Edits to a minibinder against a Streptomyces acyl carrier protein

The starting design was a 92-residue minibinder that sat with its second and third helices against an acyl carrier protein from Streptomyces. Nothing was measured in a lab; every structure and every effect came from computational prediction.

Target sequence: MHTVYDHLVTVLTGKFEVGPEEIRPEVTLDELGLDSLAVTELLITLQDRWGVPLEPDDSAAGQSLRQLADAVQAHLAAAGQGSAGPGALP

Starting binder sequence: SNSRVDEILDEAAREFKRRAEKRGEKLERKLRAAADEDEEEAERKLRFFPRIFKLGLDNMEEAKKKAKDAEEARAAKERILDKALSLMDRLI

Modelled complex:
């Protein structure tokens, strides 16, 4: 949770210029003012950095930051369970 | 209601279509010509691309409702074009 969530916060405050005071685990991407292109950009950015195969889901704007971080973490945990070494995925 | 806003953003949508289609053709050529061995990743990129295309057009239409004058329409055009085309370039 901490590492993925902290990275998400860093991306949102940096690349997306979200005010740090607006960021809480329960806030949704929509509530942060991200439009559909920004949400898609975020998903691609997370995929690039974490190697997770995130789908272009129209519903992502309604997910909280906690939900998104948990989904990424669950994927990473599943991938690590199926791999003995690091970097089994790109 | 604001015909100048509509003109600017309708033209922006046409420009976006041309540039997006050219990028789509380039993506397909690169994935096939490079013999990219990550077939799952290639198929995912080809699915993401049409969604970004649709979203770019949808954002142009939404901007027509929000922009109050030509200056705001041009700002919206620039932002949407830059963002949508940049995302496509990341897939290519």
């Amino acid at each position: 949770m901490h590492t993925v969530y902290d990275h998400l916060v860093t991306v949102l405050t940096g690349k997306f210029e979200v005010g740090p005071e607006e960021i809480r685990p329960e806030v949704t991407l929509d509530e942060l003012g991200l439009d559909s292109l920004a949400v898609t950009e975020l998903l691609i950015t997370l995929q690039d950095r974490w190697g997770v195969p995130l789908e272009p889901d129209d519903s992502a704007a309604g997910q909280s930051l906690r939900q998104l971080a948990d989904a990424v973490q669950a994927h990473l945990a599943a991938a690590g369970q199926g791999s003995a070494g690091p970097g089994a995925l790109p | 209601s604001n015909s100048r806003v509509d003109e600017i953003l309708d033209e922006a949508a046409r420009e976006f279509k041309r540039r997006a289609e050219k990028r789509g053709e380039k993506l397909e050529r690169k994935l096939r010509a490079a013999a990219d061995e990550d077939e799952e990743e290639a198929e995912r990129k080809l699915r993401f691309f049409p969604r970004i295309f649709k979203l770019g057009l949808d954002n142009m239409e939404e901007a027509k409702k929000k922009a109050k004058d030509a200056e705001e329409a041009r700002a919206a055009k620039e932002r949407i074009l830059d963002k949508a085309l940049s995302l496509m370039d990341r897939l290519i």

On binder helix 2, F48, I52, L55 and N59 covered a patch that included target S36, L37, T40, I44 and P56. Binder R44 hydrogen-bonded to target Q47, while binder R47 and R51 reached E55 and D58 in an acidic target loop. From helix 3, K83 and R90 paired with target E41 and D48, and binder L87 lay against target E41 and I44. All edits were made in the binder, and each mutant was compared with the parent sequence, meaning the best design up to that point.

R44->T with L87->H was predicted to impair binding greatly. The arginine had bonded to target Q47, and the leucine had rested on target E41 and I44. A shorter reach and a more polar side chain could each have mattered, but the mutant could not be placed reliably on the target. Both edits were dropped.

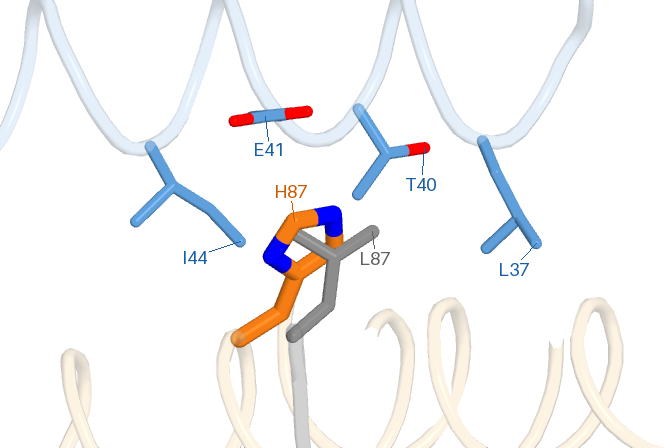
L87->H near target L37, T40, E41 and I44, with the old side chain gray, the new one orange and target residues blue. Here and below, any dashes link polar atoms that lie close in one sampled model; the text follows the consensus of the predictions, so the two can differ.

The combination R19->E, F48->M and L87->A scored below the parent sequence. Binder R19, on helix 1, had no lasting contact, whereas F48 and L87 both leaned on target I44. Trimming that nonpolar surface was a plausible cause, though no dependable pose emerged to confirm it.

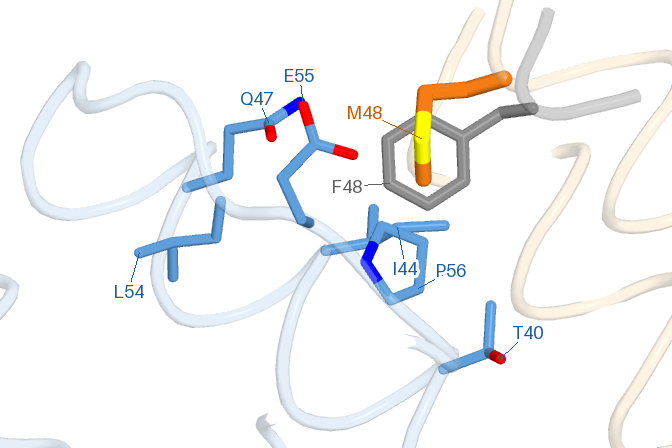
F48->M beside target T40, I44, E55 and P56.

With D38->W and K83->T, predicted binding was weaker. Binder D38 lay in a loop without a steady partner, while K83 lay on target L37 and formed a salt bridge to target E41. Short, uncharged threonine cannot replace that bridge, making it the likelier cause, although the mutant's placement was uncertain.

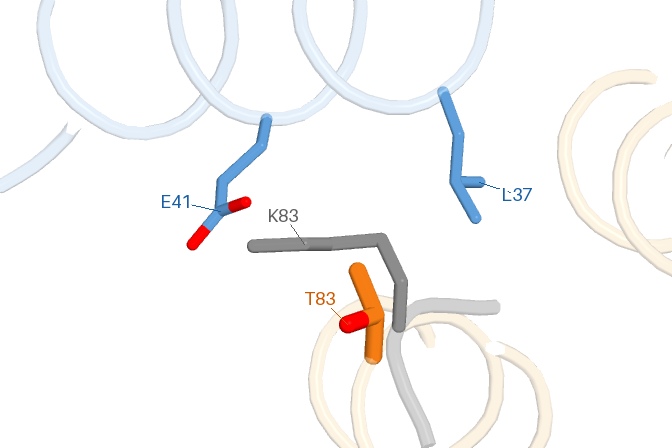
K83->T beside target L37 and E41.

The single edit I80->E, on helix 3, was strongly disfavored by the calculation. The isoleucine had only grazed target L37, so direct contact hardly explained the loss of a well-defined complex. A charge may have been poorly tolerated beside that leucine, or may have disturbed the binder's own packing.

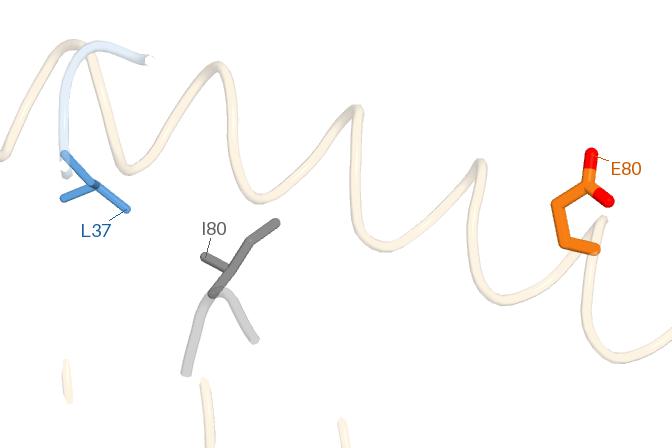
I80->E near target L37, with the mutant overlaid on the parent's pose.

E41->N, F48->D and R90->A together scored far below the parent sequence. Binder E41 had no regular partner, but the other edits removed the ring lying between target I44 and P56 and the arginine bonded to target T45 and D48. No clear pose remained, and the individual effects could not be separated.

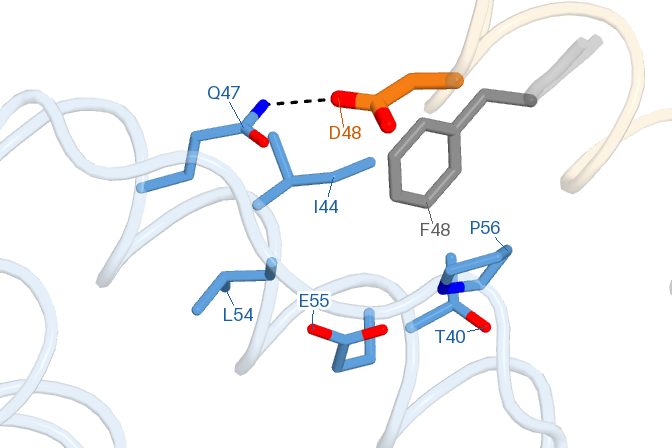
F48->D among target T40, I44, E55 and P56.

A mutant carrying F48->E, L55->F and A84->E had much weaker predicted binding. Binder L55 had sat on target S36 and L37, and binder A84 had skimmed the same leucine. Added bulk and charge around target L37 may have been responsible, as may the loss of the binder's F48 ring; the modelled complex was too uncertain to tell.

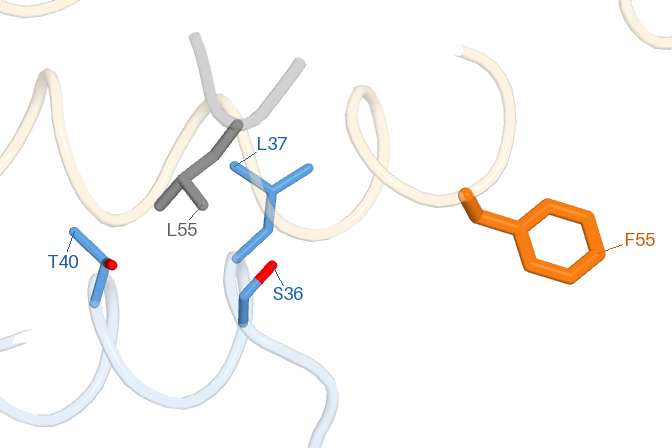
L55->F by target S36, L37 and T40, with the mutant overlaid on the parent's pose.

The set L55->H, N59->R and L87->R was predicted to be very harmful. Binder L55 and N59 had covered target L37, and binder L87 had met target I44. The mutant found no settled position, suggesting that polar and charged groups suited this nonpolar patch poorly, even positive ones on an acidic target.

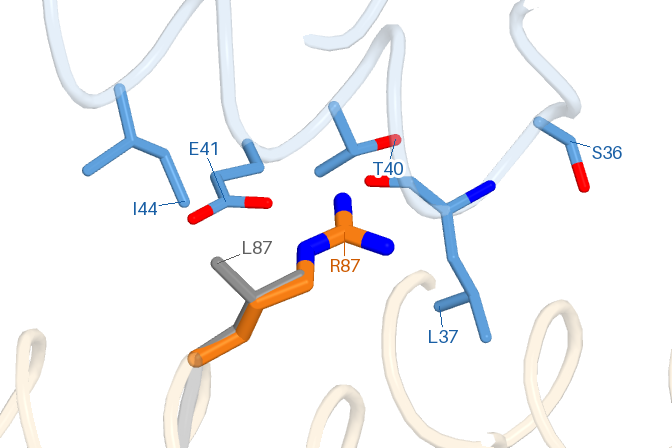
L87->R near target L37, T40, E41 and I44, superimposed on the parent's pose.

R51->Y, on helix 2, was predicted to improve binding. The arginine had bonded to the backbone of target P56 and formed a salt bridge with target D58. Tyrosine instead lay against target T40, P56 and D57, hydrogen-bonding to the D57 backbone and to D58. A flat ring with a polar tip apparently fitted this loop well, and binder K54 took over the salt bridge to target D58. This mutant became the parent sequence.

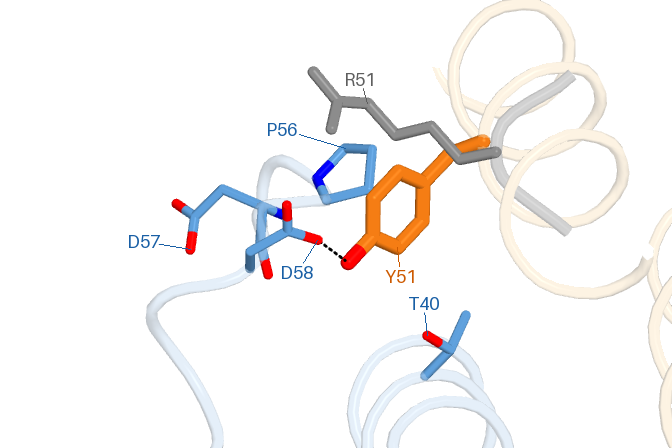
R51->Y with target T40, P56, D57 and D58.

F48->M, Y51->K and K83->V left predicted binding about the same. Methionine still reached target P56 and valine still covered target L37, but lysine only brushed the loop, and binder K54 lost its salt bridge. New packing of binder R79 on target L37 may have compensated in part. The edits were not kept.

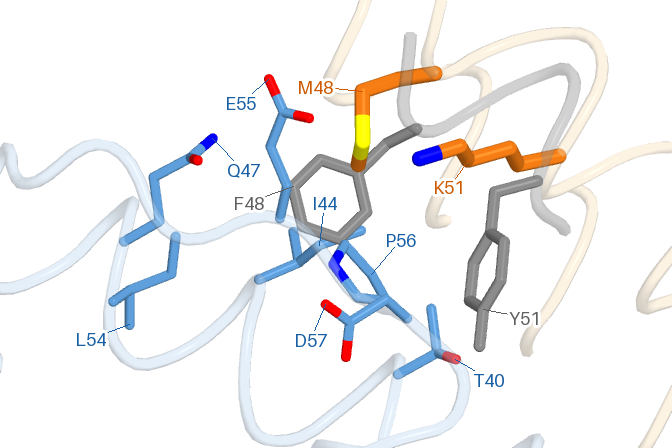
F48->M and Y51->K near target T40, I44, E55, P56 and D57.

The calculation heavily disfavored F48->K, Y51->R and N59->H in combination. These edits removed both rings from around target P56 and replaced an asparagine that was hydrogen-bonded to target S36. Undoing the tyrosine probably contributed, but without a trustworthy pose its share was unclear.

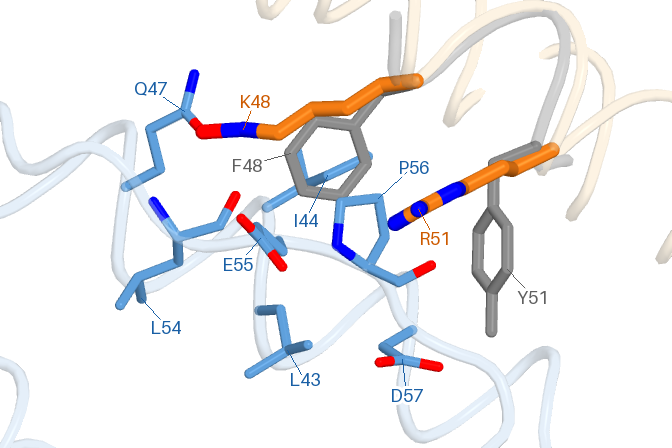
F48->K and Y51->R near target L43, I44, L54, P56 and D57.

S3->A with F48->M was predicted to be harmless, though no gain. Binder position 3 had no stable contact before or after. Methionine kept to target L54 and P56 while giving up the ring's contacts with target T40, L43 and I44, which suggested that these were dispensable here. The parent sequence stayed as it was.

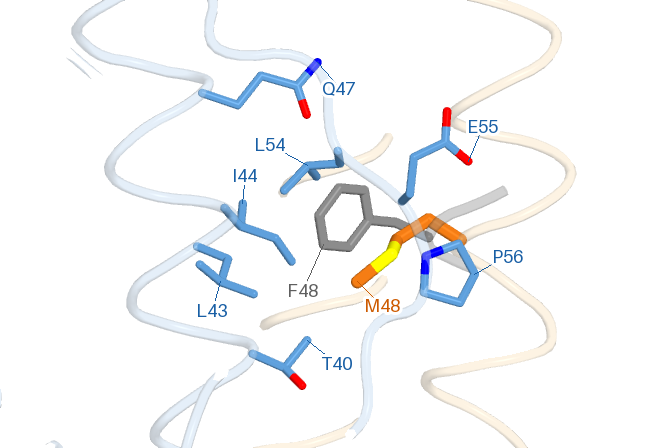
F48->M alongside target T40, L43, I44, L54 and P56.

With K54->R and R79->Y, predicted binding was much stronger. On helix 2, arginine preserved the lysine's salt bridge to target D58. On helix 3, tyrosine exchanged a salt bridge with target D35 for a hydrogen bond and packing against that loop residue, and binder L87 gained contact with target T40. A closer fit at target D35 or arginine's broader charged group could have explained the gain, but neither edit was tested alone. Both were carried forward.

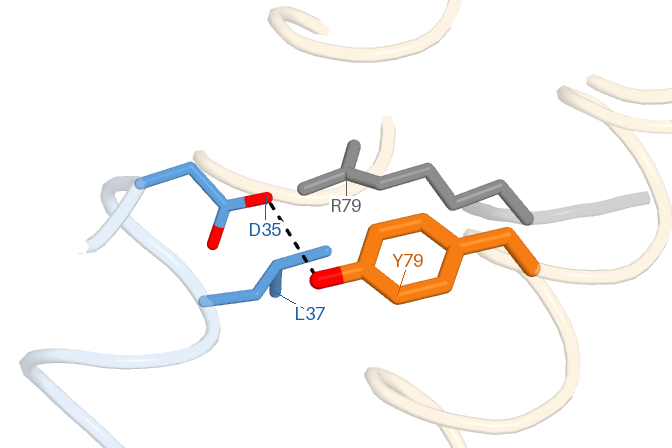
R79->Y next to target D35 and L37.

I52->S plus L87->E scored far below the new parent sequence. Both original side chains had pressed on target T40, and the leucine also on target E41. The mutant had no convincing pose, plausibly because it lost nonpolar cover and brought one glutamate up against another.

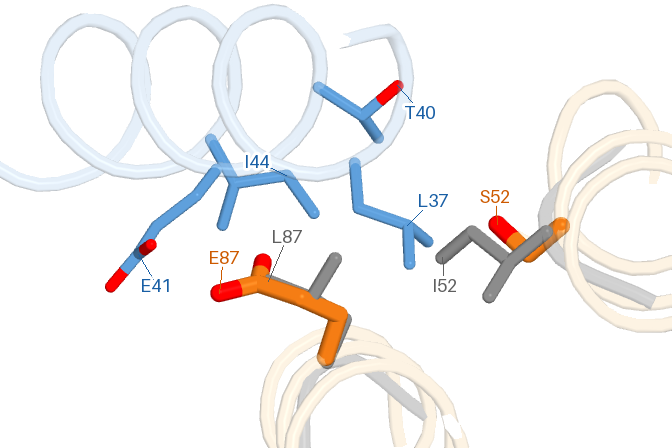
L87->E and I52->S near target L37, T40, E41 and I44, superimposed on the parent's pose.

R54->I, I80->F and R90->K were together predicted to impair binding severely. Isoleucine lost the salt bridge to target D58, and lysine turned to target E41, abandoning target T45 and D48. Phenylalanine did settle on target L37, but binder N59 and Y79 lost their packing on target L37 and D35, respectively, perhaps through crowding. Any of these changes could have contributed.

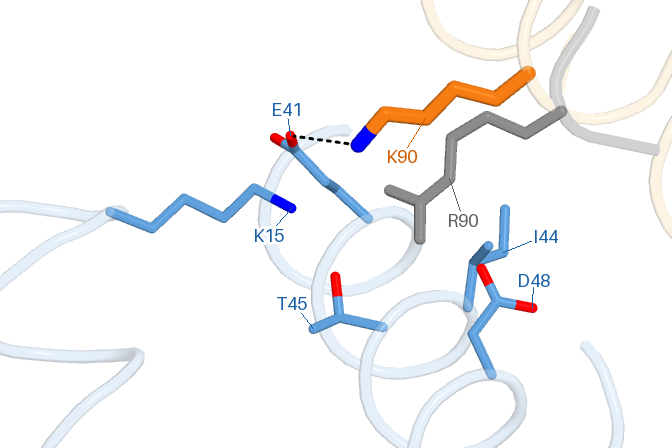
R90->K among target K15, E41, I44, T45 and D48.

On its own, F48->D scored level with the parent sequence. The ring had spanned target T40, I44, Q47, L54 and P56, of which aspartate retained just P56, while binder I80 came into fuller contact with target L37. The phenylalanine's broad footprint thus seemed to add little in this background. The edit was not adopted.

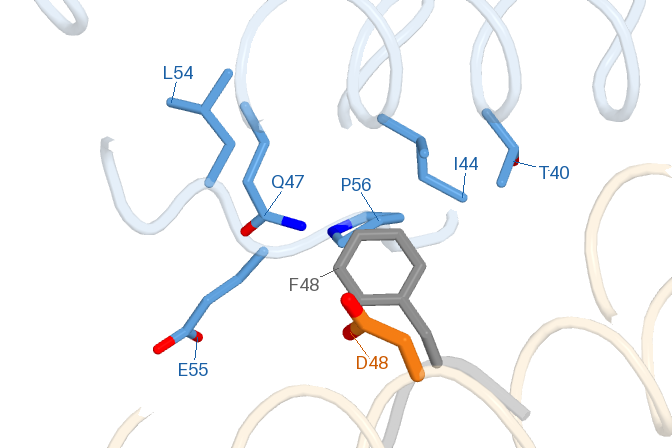
F48->D facing target T40, I44, Q47, L54 and P56.

For Y51->V, I80->V and L91->D, predicted binding was far weaker. Binder V51 still touched target P56 but lacked the tyrosine's hydrogen bonds to the loop, and binder R47 lost its bridge to target E55. Binder positions 80 and 91 stayed at the fringes of target L37 and I44, while binder I52 and L87 came off target T40. The lost loop bonds offered one explanation, though the helix 3 edits may also have loosened the fit.

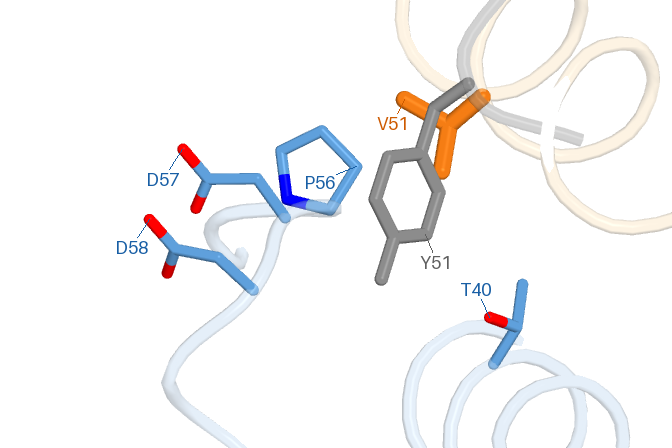
Y51->V with target T40, P56, D57 and D58.

K17->E, F48->E and D69->N as a group were favored by the calculation. Binder positions 17 and 69 had no persistent target contact, and E48 kept only target P56 from the ring's former partners. Packing on target T40 passed from binder I52 to L55. These contacts did not explain the gain, and no single edit could be credited. All three entered the parent sequence.

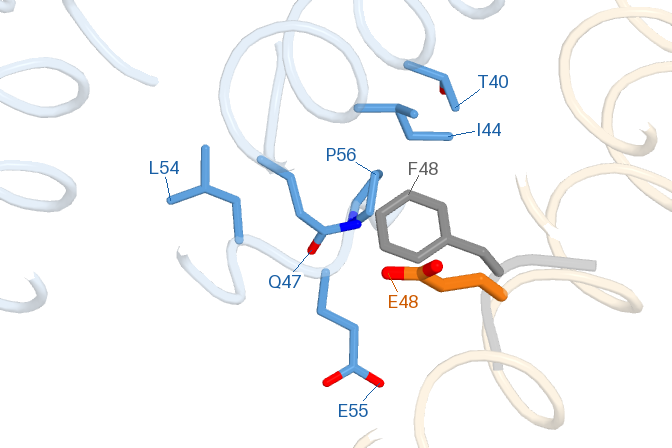
F48->E near target T40, I44, L54, E55 and P56.

Y51->A was predicted to be harmful. The tyrosine had lain on target P56 and D57 and hydrogen-bonded to D57 and D58, whereas alanine held none of them. The salt bridge from binder R47 to target E55 also disappeared, suggesting that the tyrosine helped seat its neighbors against the loop.

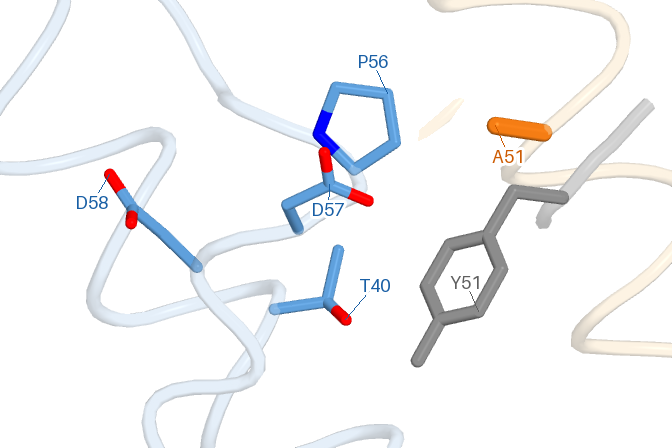
Y51->A facing target T40, P56, D57 and D58.

R54->G scored below the parent sequence. Its salt bridge to target D58 vanished, as did the hydrogen bonds from binder Y51 to that residue. The arginine may have held the aspartate in place for the tyrosine, and glycine may also have made helix 2 less stable.

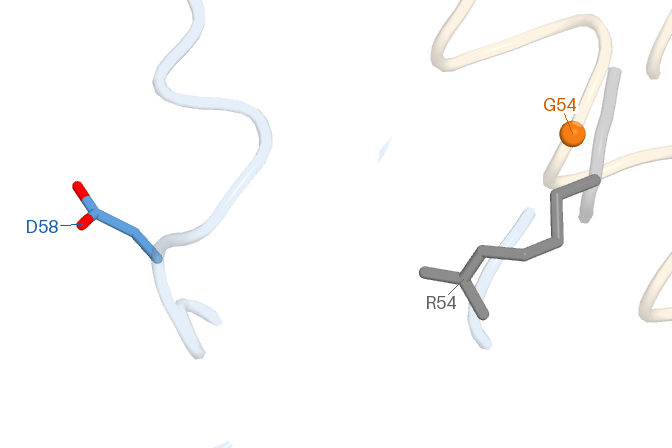
R54->G opposite target D58.

The best design overall carried K17->E, F48->E, R51->Y, K54->R, D69->N and R79->Y. Its predicted binding was far stronger than that of the starting design, and its interface was modelled with confidence.

Final binder sequence: SNSRVDEILDEAAREFERRAEKRGEKLERKLRAAADEDEEEAERKLREFPYIFRLGLDNMEEAKKKAKNAEEARAAKEYILDKALSLMDRLI

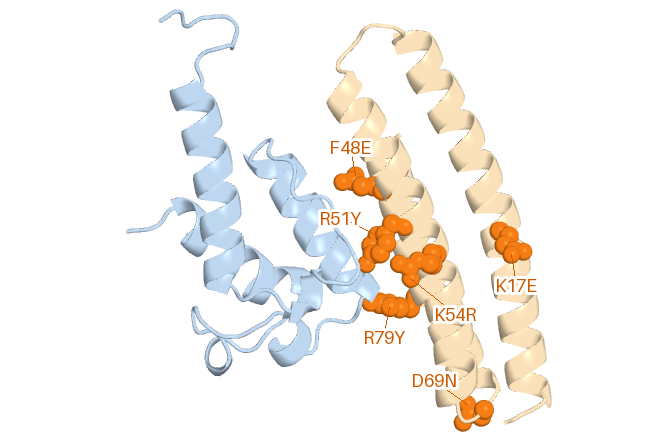
The whole final complex, with the target pale blue, the binder pale orange and side chains that differ from the start as orange spheres.

The predictions favored a nonpolar center flanked by specific polar contacts. At the target's E55 to D58 loop, they favored tyrosine at binder position 51 for packing and hydrogen bonds, and a long positive side chain at 54. Single edits supported both, although lysine at 51 was tolerated in one combination. Tyrosine at binder position 79, against target D35, was favored jointly with arginine at 54. In the center, binder L55, I80 and L87 supplied aliphatic side chains for target L37 and T40. Around them, binder R44, R47, N59, K83 and R90 met target Q47, E55, S36, E41 and D48, respectively, though none was tested alone.

The predictions argued against small side chains at binder positions 51 and 54, against glutamate at 80 and, on the evidence of combined edits, against polar or charged residues at 52, 55 and 87. Binder position 48 did not need its ring in the later designs and accepted an acidic residue, so neither a broad footprint nor the target's overall negative charge was a sure guide to what a position required.